# Recognition of a bacterial cupin by an antibody Fv

The target was a bacterial cupin type-2 domain-containing protein: MAHDDVPVVTRAGEEDRSTGQSGGAIRISGVSIQHTPATKLWFGQVSNSPGYRSFPHHHGEAETGGYVLRGKGRIYFGEGYRQWLDMSEGDWVFVPPFMPHVEANMSTTDDLVWLTARTPENIVVNLDDVDDDTLEGYARA

The starting binder was an antibody Fv: VH: EVQLVESGGGLVQPGGSLRLSCAASGFTFSPRRMNWVRQAPGKGLEWVSWISYDSEYIYYADSVKGRFTISRDNAKNSLSLQMNSLRDEDTAVYYCARNIDSEDYNDMDVWGQGTTVTVSS VL: DIQMTQSPSSVSASVGDRVTITCRASQGIGRSLAWYQQKPGKAPKFLIYAASRLQSGVPSRFSGSGSGTDFTLTISSLQPEDFATYYCLQAYSDTMTFGGGTKVEIK

A model of the two together, with the target as the first chain:
Amino acid sequence: MAHDDVPVVTRAGEEDRSTGQSGGAIRISGVSIQHTPATKLWFGQVSNSPGYRSFPHHHGEAETGGYVLRGKGRIYFGEGYRQWLDMSEGDWVFVPPFMPHVEANMSTTDDLVWLTARTPENIVVNLDDVDDDTLEGYARA
Amino acid sequence: EVQLVESGGGLVQPGGSLRLSCAASGFTFSPRRMNWVRQAPGKGLEWVSWISYDSEYIYYADSVKGRFTISRDNAKNSLSLQMNSLRDEDTAVYYCARNIDSEDYNDMDVWGQGTTVTVSS
Amino acid sequence: DIQMTQSPSSVSASVGDRVTITCRASQGIGRSLAWYQQKPGKAPKFLIYAASRLQSGVPSRFSGSGSGTDFTLTISSLQPEDFATYYCLQAYSDTMTFGGGTKVEIK
Repeated sequence: MAHDDVPVVTRAGEEDRSTGQSGGAIRISGVSIQHTPATKLWFGQVSNSPGYRSFPHHHGEAETGGYVLRGKGRIYFGEGYRQWLDMSEGDWVFVPPFMPHVEANMSTTDDLVWLTARTPENIVVNLDDVDDDTLEGYARA
Repeated sequence: EVQLVESGGGLVQPGGSLRLSCAASGFTFSPRRMNWVRQAPGKGLEWVSWISYDSEYIYYADSVKGRFTISRDNAKNSLSLQMNSLRDEDTAVYYCARNIDSEDYNDMDVWGQGTTVTVSS
Repeated sequence: DIQMTQSPSSVSASVGDRVTITCRASQGIGRSLAWYQQKPGKAPKFLIYAASRLQSGVPSRFSGSGSGTDFTLTISSLQPEDFATYYCLQAYSDTMTFGGGTKVEIK
């Protein structure tokens, strides 16, 4: 199906915003099956409002790479989500397939902005929630 | 078993009100976007409304805007549709539908069996 | 709002026939198009997303194609269980719209 075997450019401000909407996470897609000839790659930007955290989830067979453009985040994982790693401006992140995790904006005042890429596609599998108190250092805004 | 079960349909006069409910079971409800879709007798499908997991984003079809209100109670795994100022053209089977589990796709992967609303004098 | 025009409105076909259904959007929607199957008295069944990707469990005789404004659902060899009404859905905008439906009937 490669009728367009040439590069394409998604211009700044023309990214796909028709993705799912929520009050705490805004995702825009620059490279996706819906907007480009891509068949095996998703690449977008995620903005998380102050005090945002995700539900526990994993990405199925997909691998996730991330790069923090601005702000401070944390990824919780492991049994009871008691393990965690911080990520801040300039850091690179990898999340393996099937790894349950929670990402959080660790600031109650500033946005977290990061680029994310996912192969083979943008898969999310949501899991049962946890209490905020189980997440070391997290504060809801 | 993943299930969506609608209730609250019935016969109502024009100008009246009804509240539909949808009970969800067999999956994690709270992070899922939810929809109402309706189908008038002998007609095609019409999307009515959807609501984000945290109720921060809510959208309606023009045909129902201002008269219908979608809401959810994540503690009870339930979705609701308050229908006011009902009209003859609101007569339909109303389906509850769950969004696919994705950050990119907004398609509906699981549907209930529907509840029938009849608006007639 | 994005209008979805589906054609034909009905088609009569025999088991084993190749059936093609089209859907046209009133503006470009990329590949943000899905196909649903509905049998009388039943809720719709999700078949295809992103214009061409088959949902898990959907037989390989179903295929979808297209991008932009023109989309096609093809059933390569019609089976008895495929007699149903088929709908396209655009999920590009925040206010989704279905096509008018195509009824596939046994000849």

Binder residues carry the prefix H: (heavy chain) or L: (light chain), and target residues carry none. Numbering is sequential along each chain rather than by an antibody scheme. All structures and binding effects were computed, and none is an experimental finding.

The site consisted mostly of loops. CDR-H3 lay at its centre, where H:E103 paired with R27 and R118, H:D104 hydrogen-bonded to W42, and H:D101 to N126. The other heavy-chain loops covered Q21–G23, F55 and N126–D128, while the light chain met I33–H35 and E121. Each design was made from the best one so far, called the baseline, and compared with it.

## 1. L:G30Y and L:Y92K

L:G30 in CDR-L1 only grazed Q34, and L:Y92 in CDR-L3 rested against H35. With L:G30Y and L:Y92K, the binder was predicted to bind more strongly than the starting design.

L:Y30 took over the contact with H35, and L:K92 formed a salt bridge with D16. Keeping a ring against the histidine while adding a charge pair probably outweighed contacts lost by L:R31 and L:R53. Both mutations were carried forward.

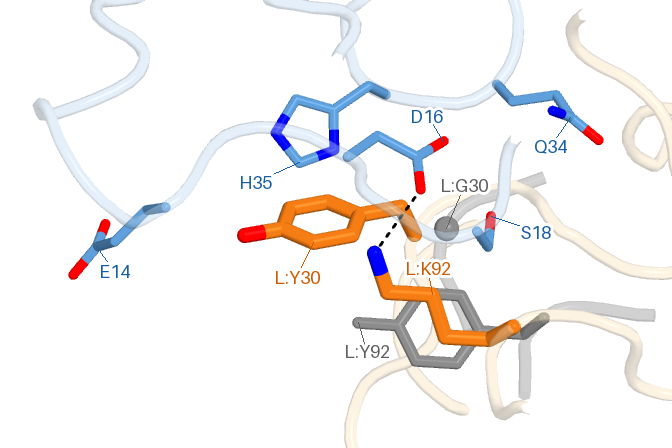
L:G30Y and L:Y92K near D16, Q34 and H35, with old side chains gray, new ones orange and target residues blue. In every panel, a dashed line is a polar contact in that particular model; the text counts only contacts that most of the models share.

## 2. H:Y57V and H:D101E

H:Y57 in CDR-H2 lay against Q21 and S22, and H:D101 hydrogen-bonded to N126. When it came to H:Y57V and H:D101E, predicted binding stayed about where it was.

Valine still reached Q21 and S22, and glutamate kept the N126 bonds while also touching V124 and V125. Both positions seemed to tolerate a change in size. The baseline was retained.

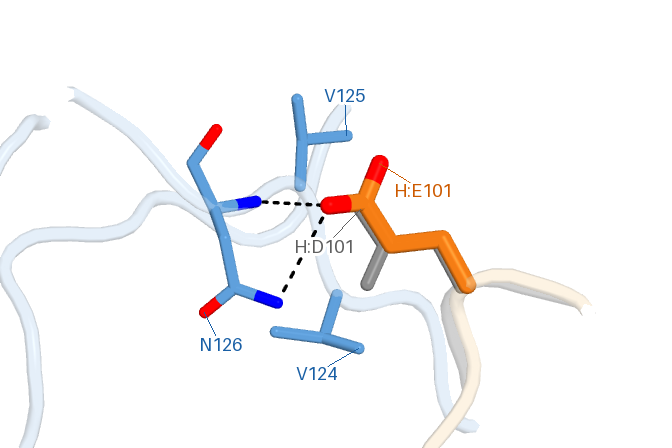
H:D101E beside V124, V125 and N126.

## 3. H:D54N and H:E103G

H:D54 in CDR-H2 touched S22 and bonded to the G23 backbone, while H:E103 lay on V124 and paired with R27 and R118. H:D54N and H:E103G rendered the binder far less potent in the prediction.

The complex could not be placed reliably, leaving no new contacts to interpret. Removing the carboxylate that balanced the arginines was a plausible cause, although H:D54N may have contributed. Neither mutation was kept.

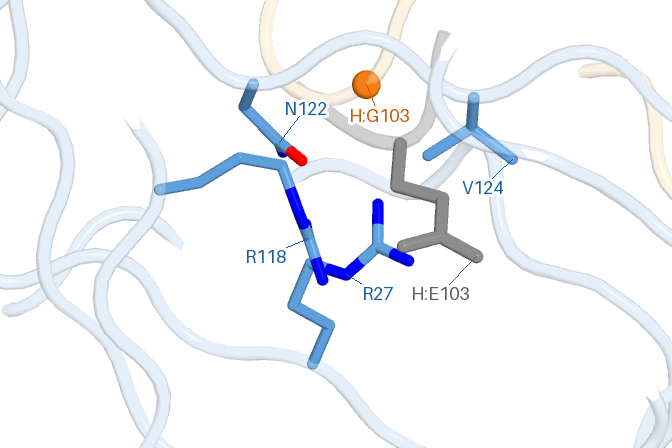
H:E103G with R27, R118 and V124.

## 4. H:Y57W and L:R53L

H:Y57W enlarged the ring over Q21 and S22, and L:R53L replaced a CDR-L2 arginine that touched I33 and paired with E121. Variant and baseline were predicted to bind about equally.

Tryptophan reached I26 and bonded to the S22 backbone. Leucine kept I33 but gave up the salt bridge, and H:E103 came near the target's like-charged E103. Gains and losses may have cancelled, and the baseline stood.

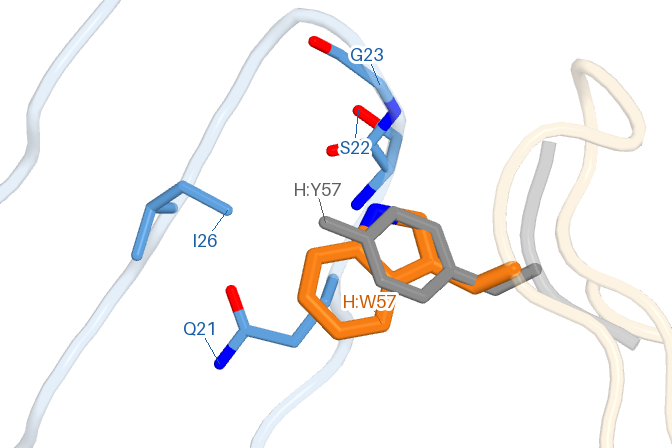
H:Y57W beside Q21, S22 and I26.

## 5. H:S30K and L:S32Y

H:S30 in CDR-H1 touched F55, and L:S32 in CDR-L1 scarcely reached Q34. Given H:S30K and L:S32Y, the binder was computed to hold the target more strongly.

Lysine kept F55 and added a salt bridge to D129. Tyrosine lay against D16, S18 and Q34, with hydrogen bonds to D16 and Q34. The longer side chains apparently reached surface that serine left unused, though H:D104 lost bonds to S29 and Q34. Both entered the baseline.

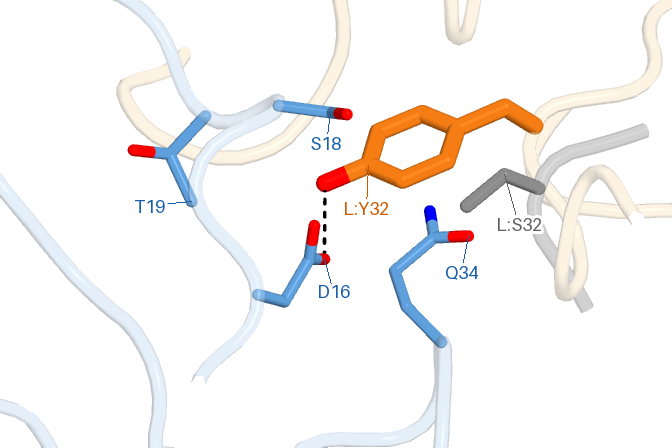
L:S32Y among D16, S18 and Q34.

## 6. L:R31H and L:Y32S

In CDR-L1, L:R31 lay along I33 and Q34, bonding backbone to backbone with the latter, and L:Y32 spanned D16, S18 and Q34. With L:R31H and L:Y32S, modelled binding got worse.

Histidine touched I33 and P37 without the Q34 bonds, and serine only brushed Q34. A looser hold on this loop was the likely cost, and the design was dropped.

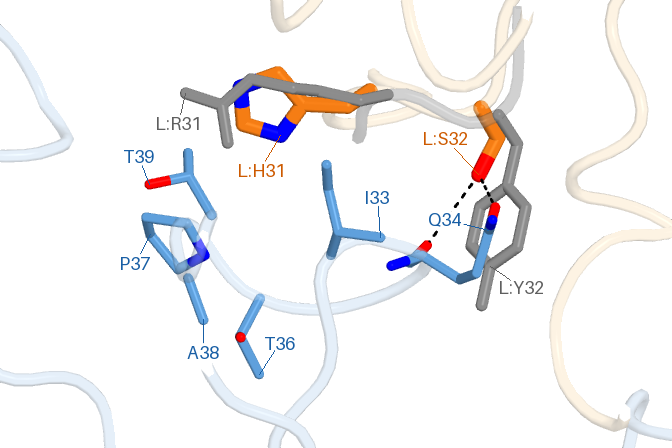
L:R31H and L:Y32S near I33, Q34 and P37, with the old binder laid onto the new pose.

## 7. L:Y32S and L:K92Y

L:Y32S removed the ring against D16, S18 and Q34, and L:K92Y replaced a lysine that by then made only a backbone hydrogen bond with S18. Together they left the binder with lower predicted affinity than the baseline.

Both new residues made only glancing contact. H:D104 regained its bonds to S29 and Q34, apparently too little to offset the light chain's losses. The baseline was unchanged.

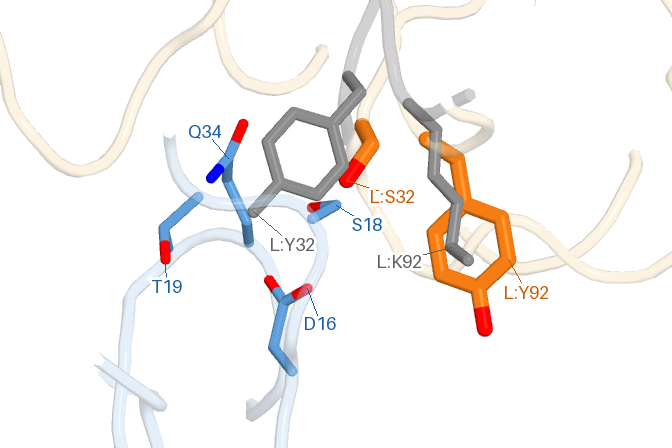
L:Y32S and L:K92Y near D16, S18 and Q34.

## 8. H:S102H and H:D104V

In CDR-H3, H:S102 skimmed N122 and V124, while H:D104 sat against W42 and N122 and hydrogen-bonded to the tryptophan. Set against the baseline, the variant with H:S102H and H:D104V was predicted to bind far more weakly.

Histidine met I123, and valine touched T19 and N122 but lost W42. CDR-L1 also lost contacts with Q34. Valine's side chain cannot accept a hydrogen bond from an indole, which may explain the fall, though the bulkier histidine could also have disturbed the loop. Both were discarded.

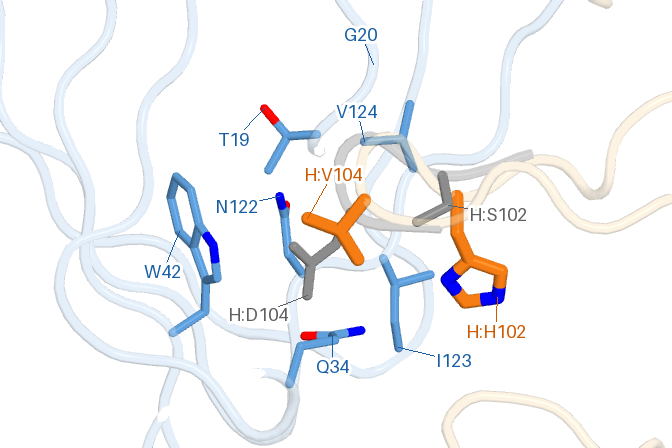
H:S102H and H:D104V near T19, W42, N122 and I123.

## 9. L:Y30N and L:R53S

L:Y30 covered D16, Q34 and H35, while L:R53 touched I33, bonded to the T39 backbone and paired with E121. Mutated by L:Y30N and L:R53S, the binder was expected to bind less strongly.

Both shorter side chains hardly reached the target, and H:Y105 lost its bond to E121. Since design 4 had tolerated losing the salt bridge, reduced packing seemed the likelier cause. The baseline stood.

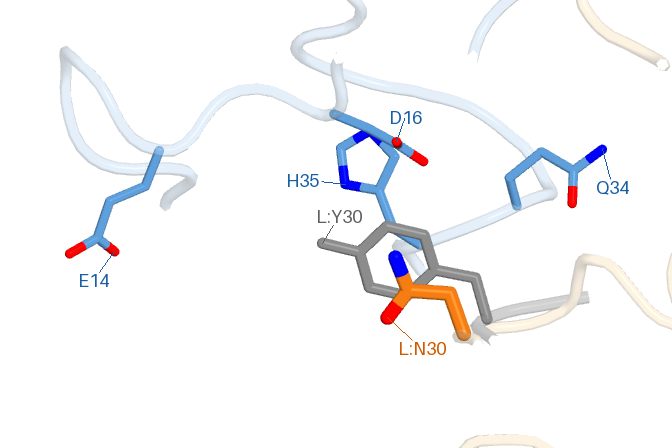
L:Y30N beside D16, Q34 and H35.

## 10. L:Y32S and L:Y49F

L:Y32S took the ring away from D16, S18 and Q34, and L:Y49F removed the hydroxyl of a framework residue that grazed E121. For this pair, predicted binding declined.

Serine only skimmed Q34, and phenylalanine made no lasting contact. The vacated space at L:32 probably mattered more, given how little L:Y49 had touched. Neither mutation was kept.

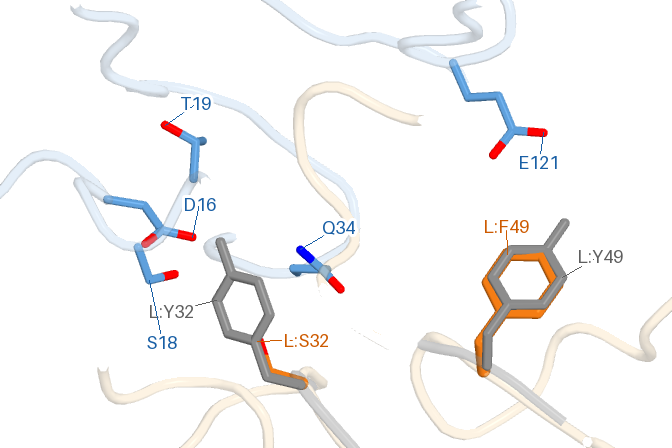
L:Y32S and L:Y49F with D16, Q34 and E121.

## 11. H:D101N and L:Y32S

H:D101 ran along V124–N126, bonding to both backbone and side chain of N126, and L:Y32 bonded to D16 and Q34. H:D101N and L:Y32S made the modelled binder less potent.

Asparagine kept only the side-chain bond to N126, perhaps because an amide accepts hydrogen bonds less well than a carboxylate. Serine again lost D16, so the two effects could not be separated. The baseline remained.

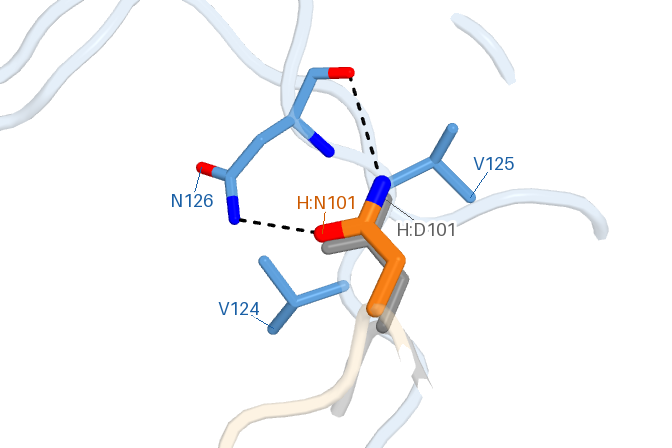
H:D101N beside V124, V125 and N126.

## 12. H:K30R and L:Y32S

H:K30 touched F55 and paired with D129, and L:Y32 rested on D16, S18 and Q34. Compared with the baseline, the variant with H:K30R and L:Y32S was computed to bind more weakly.

Arginine reproduced the lysine's contacts, whereas serine gave up nearly all of the tyrosine's. This pointed to L:Y32S as the probable cause, and the design was set aside.

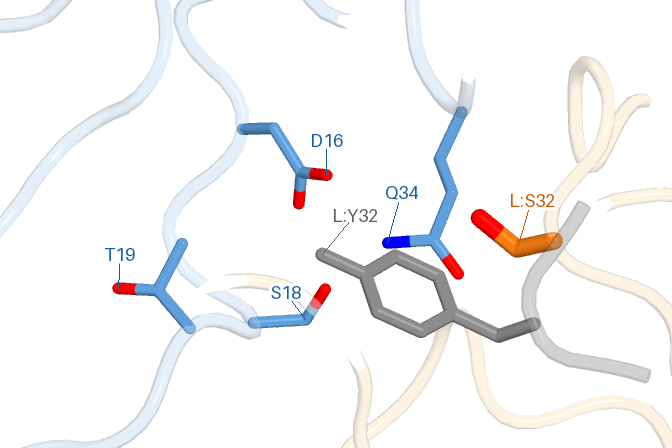
L:Y32S near D16, S18 and Q34.

## 13. H:E103G and L:K92Y

H:E103 paired with R27 and R118, and L:K92 made a backbone hydrogen bond with S18. Carrying H:E103G and L:K92Y, the binder was predicted to bind less strongly.

Tyrosine preserved the S18 bond and lay against that residue, but glycine merely brushed T19, G20 and N122. The missing salt bridges were the likeliest explanation. The baseline was retained.

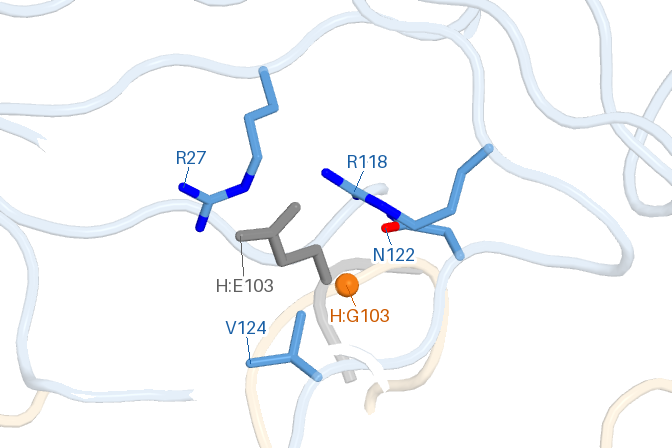
H:E103G near R27, R118 and N122.

## 14. H:T28I and L:A91T

H:T28 in CDR-H1 touched L127 and hydrogen-bonded to D128, while L:A91 in CDR-L3 had no persistent contact. When it came to H:T28I and L:A91T, predicted binding got better.

Isoleucine traded the hydrogen bond for broader packing over N126–D128, and threonine just reached Q34. H:D101 gained a backbone bond to V124 and H:D104 bonded to Q34, although H:E103 lost its bond to G20. Either the added nonpolar surface or a resettled CDR-H3 could have been responsible. Both mutations were carried forward.

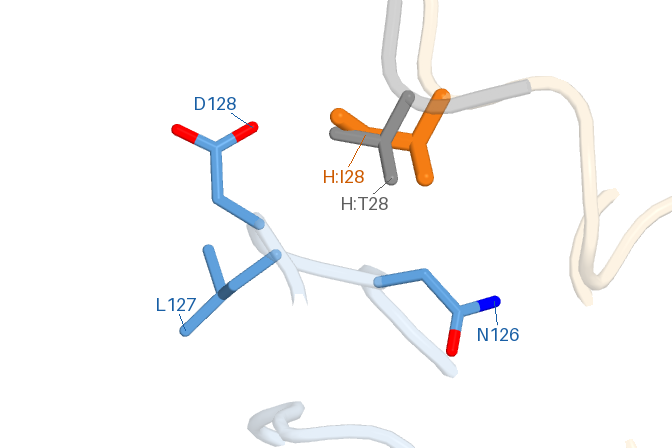
H:T28I against N126, L127 and D128.

## 15. H:E103G and L:Y30S

H:E103 paired with R27 and R118 but also lay near the target's E103, and L:Y30 rested on H35. H:E103G and L:Y30S rendered the binder less potent than the baseline in the prediction.

Serine still touched H35, and glycine bonded to the G20 backbone, but the salt bridges vanished and H:D101 lost V124. The glutamate's attractions apparently outweighed any repulsion. Neither mutation was kept.

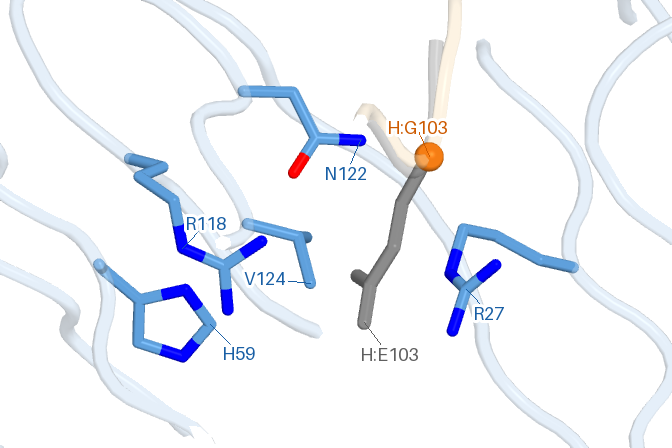
H:E103G with R27, H59, R118 and V124.

## What the predictions favored

Design 14 was the best overall, with predicted binding far stronger than at the start. It carried H:T28I, H:S30K, L:G30Y, L:S32Y, L:A91T and L:Y92K: VH: EVQLVESGGGLVQPGGSLRLSCAASGFIFKPRRMNWVRQAPGKGLEWVSWISYDSEYIYYADSVKGRFTISRDNAKNSLSLQMNSLRDEDTAVYYCARNIDSEDYNDMDVWGQGTTVTVSS VL: DIQMTQSPSSVSASVGDRVTITCRASQGIYRYLAWYQQKPGKAPKFLIYAASRLQSGVPSRFSGSGSGTDFTLTISSLQPEDFATYYCLQTKSDTMTFGGGTKVEIK

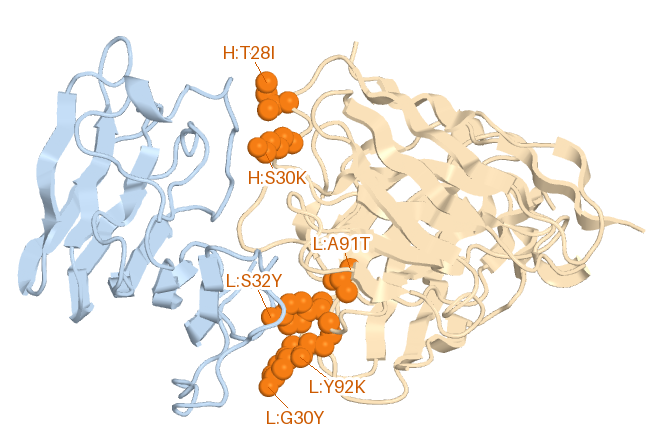
The final complex, with the target pale blue, the binder pale orange and side chains that differ from the start as orange spheres.

Because mutations came in pairs, each residue's role was an inference. At the centre, the predictions favored an acidic CDR-H3: H:E103 facing R27 and R118, H:D104 bonded to W42, and either aspartate or glutamate at H:101 for N126. Beside it they favored tyrosines at L:30 and L:32, covering D16, Q34 and H35, with L:R31 along I33 and Q34.

At the rim, isoleucine appeared to suit H:28, H:57 accepted valine or an aromatic ring, and L:53 tolerated a leucine that still reached I33. Lysines at H:30 and L:92 accompanied gains, but their salt bridges did not persist in the final model. The changes to avoid were removing the carboxylate at H:103 or H:104 and shrinking either CDR-L1 tyrosine to a small polar residue: every design that did so lost predicted affinity.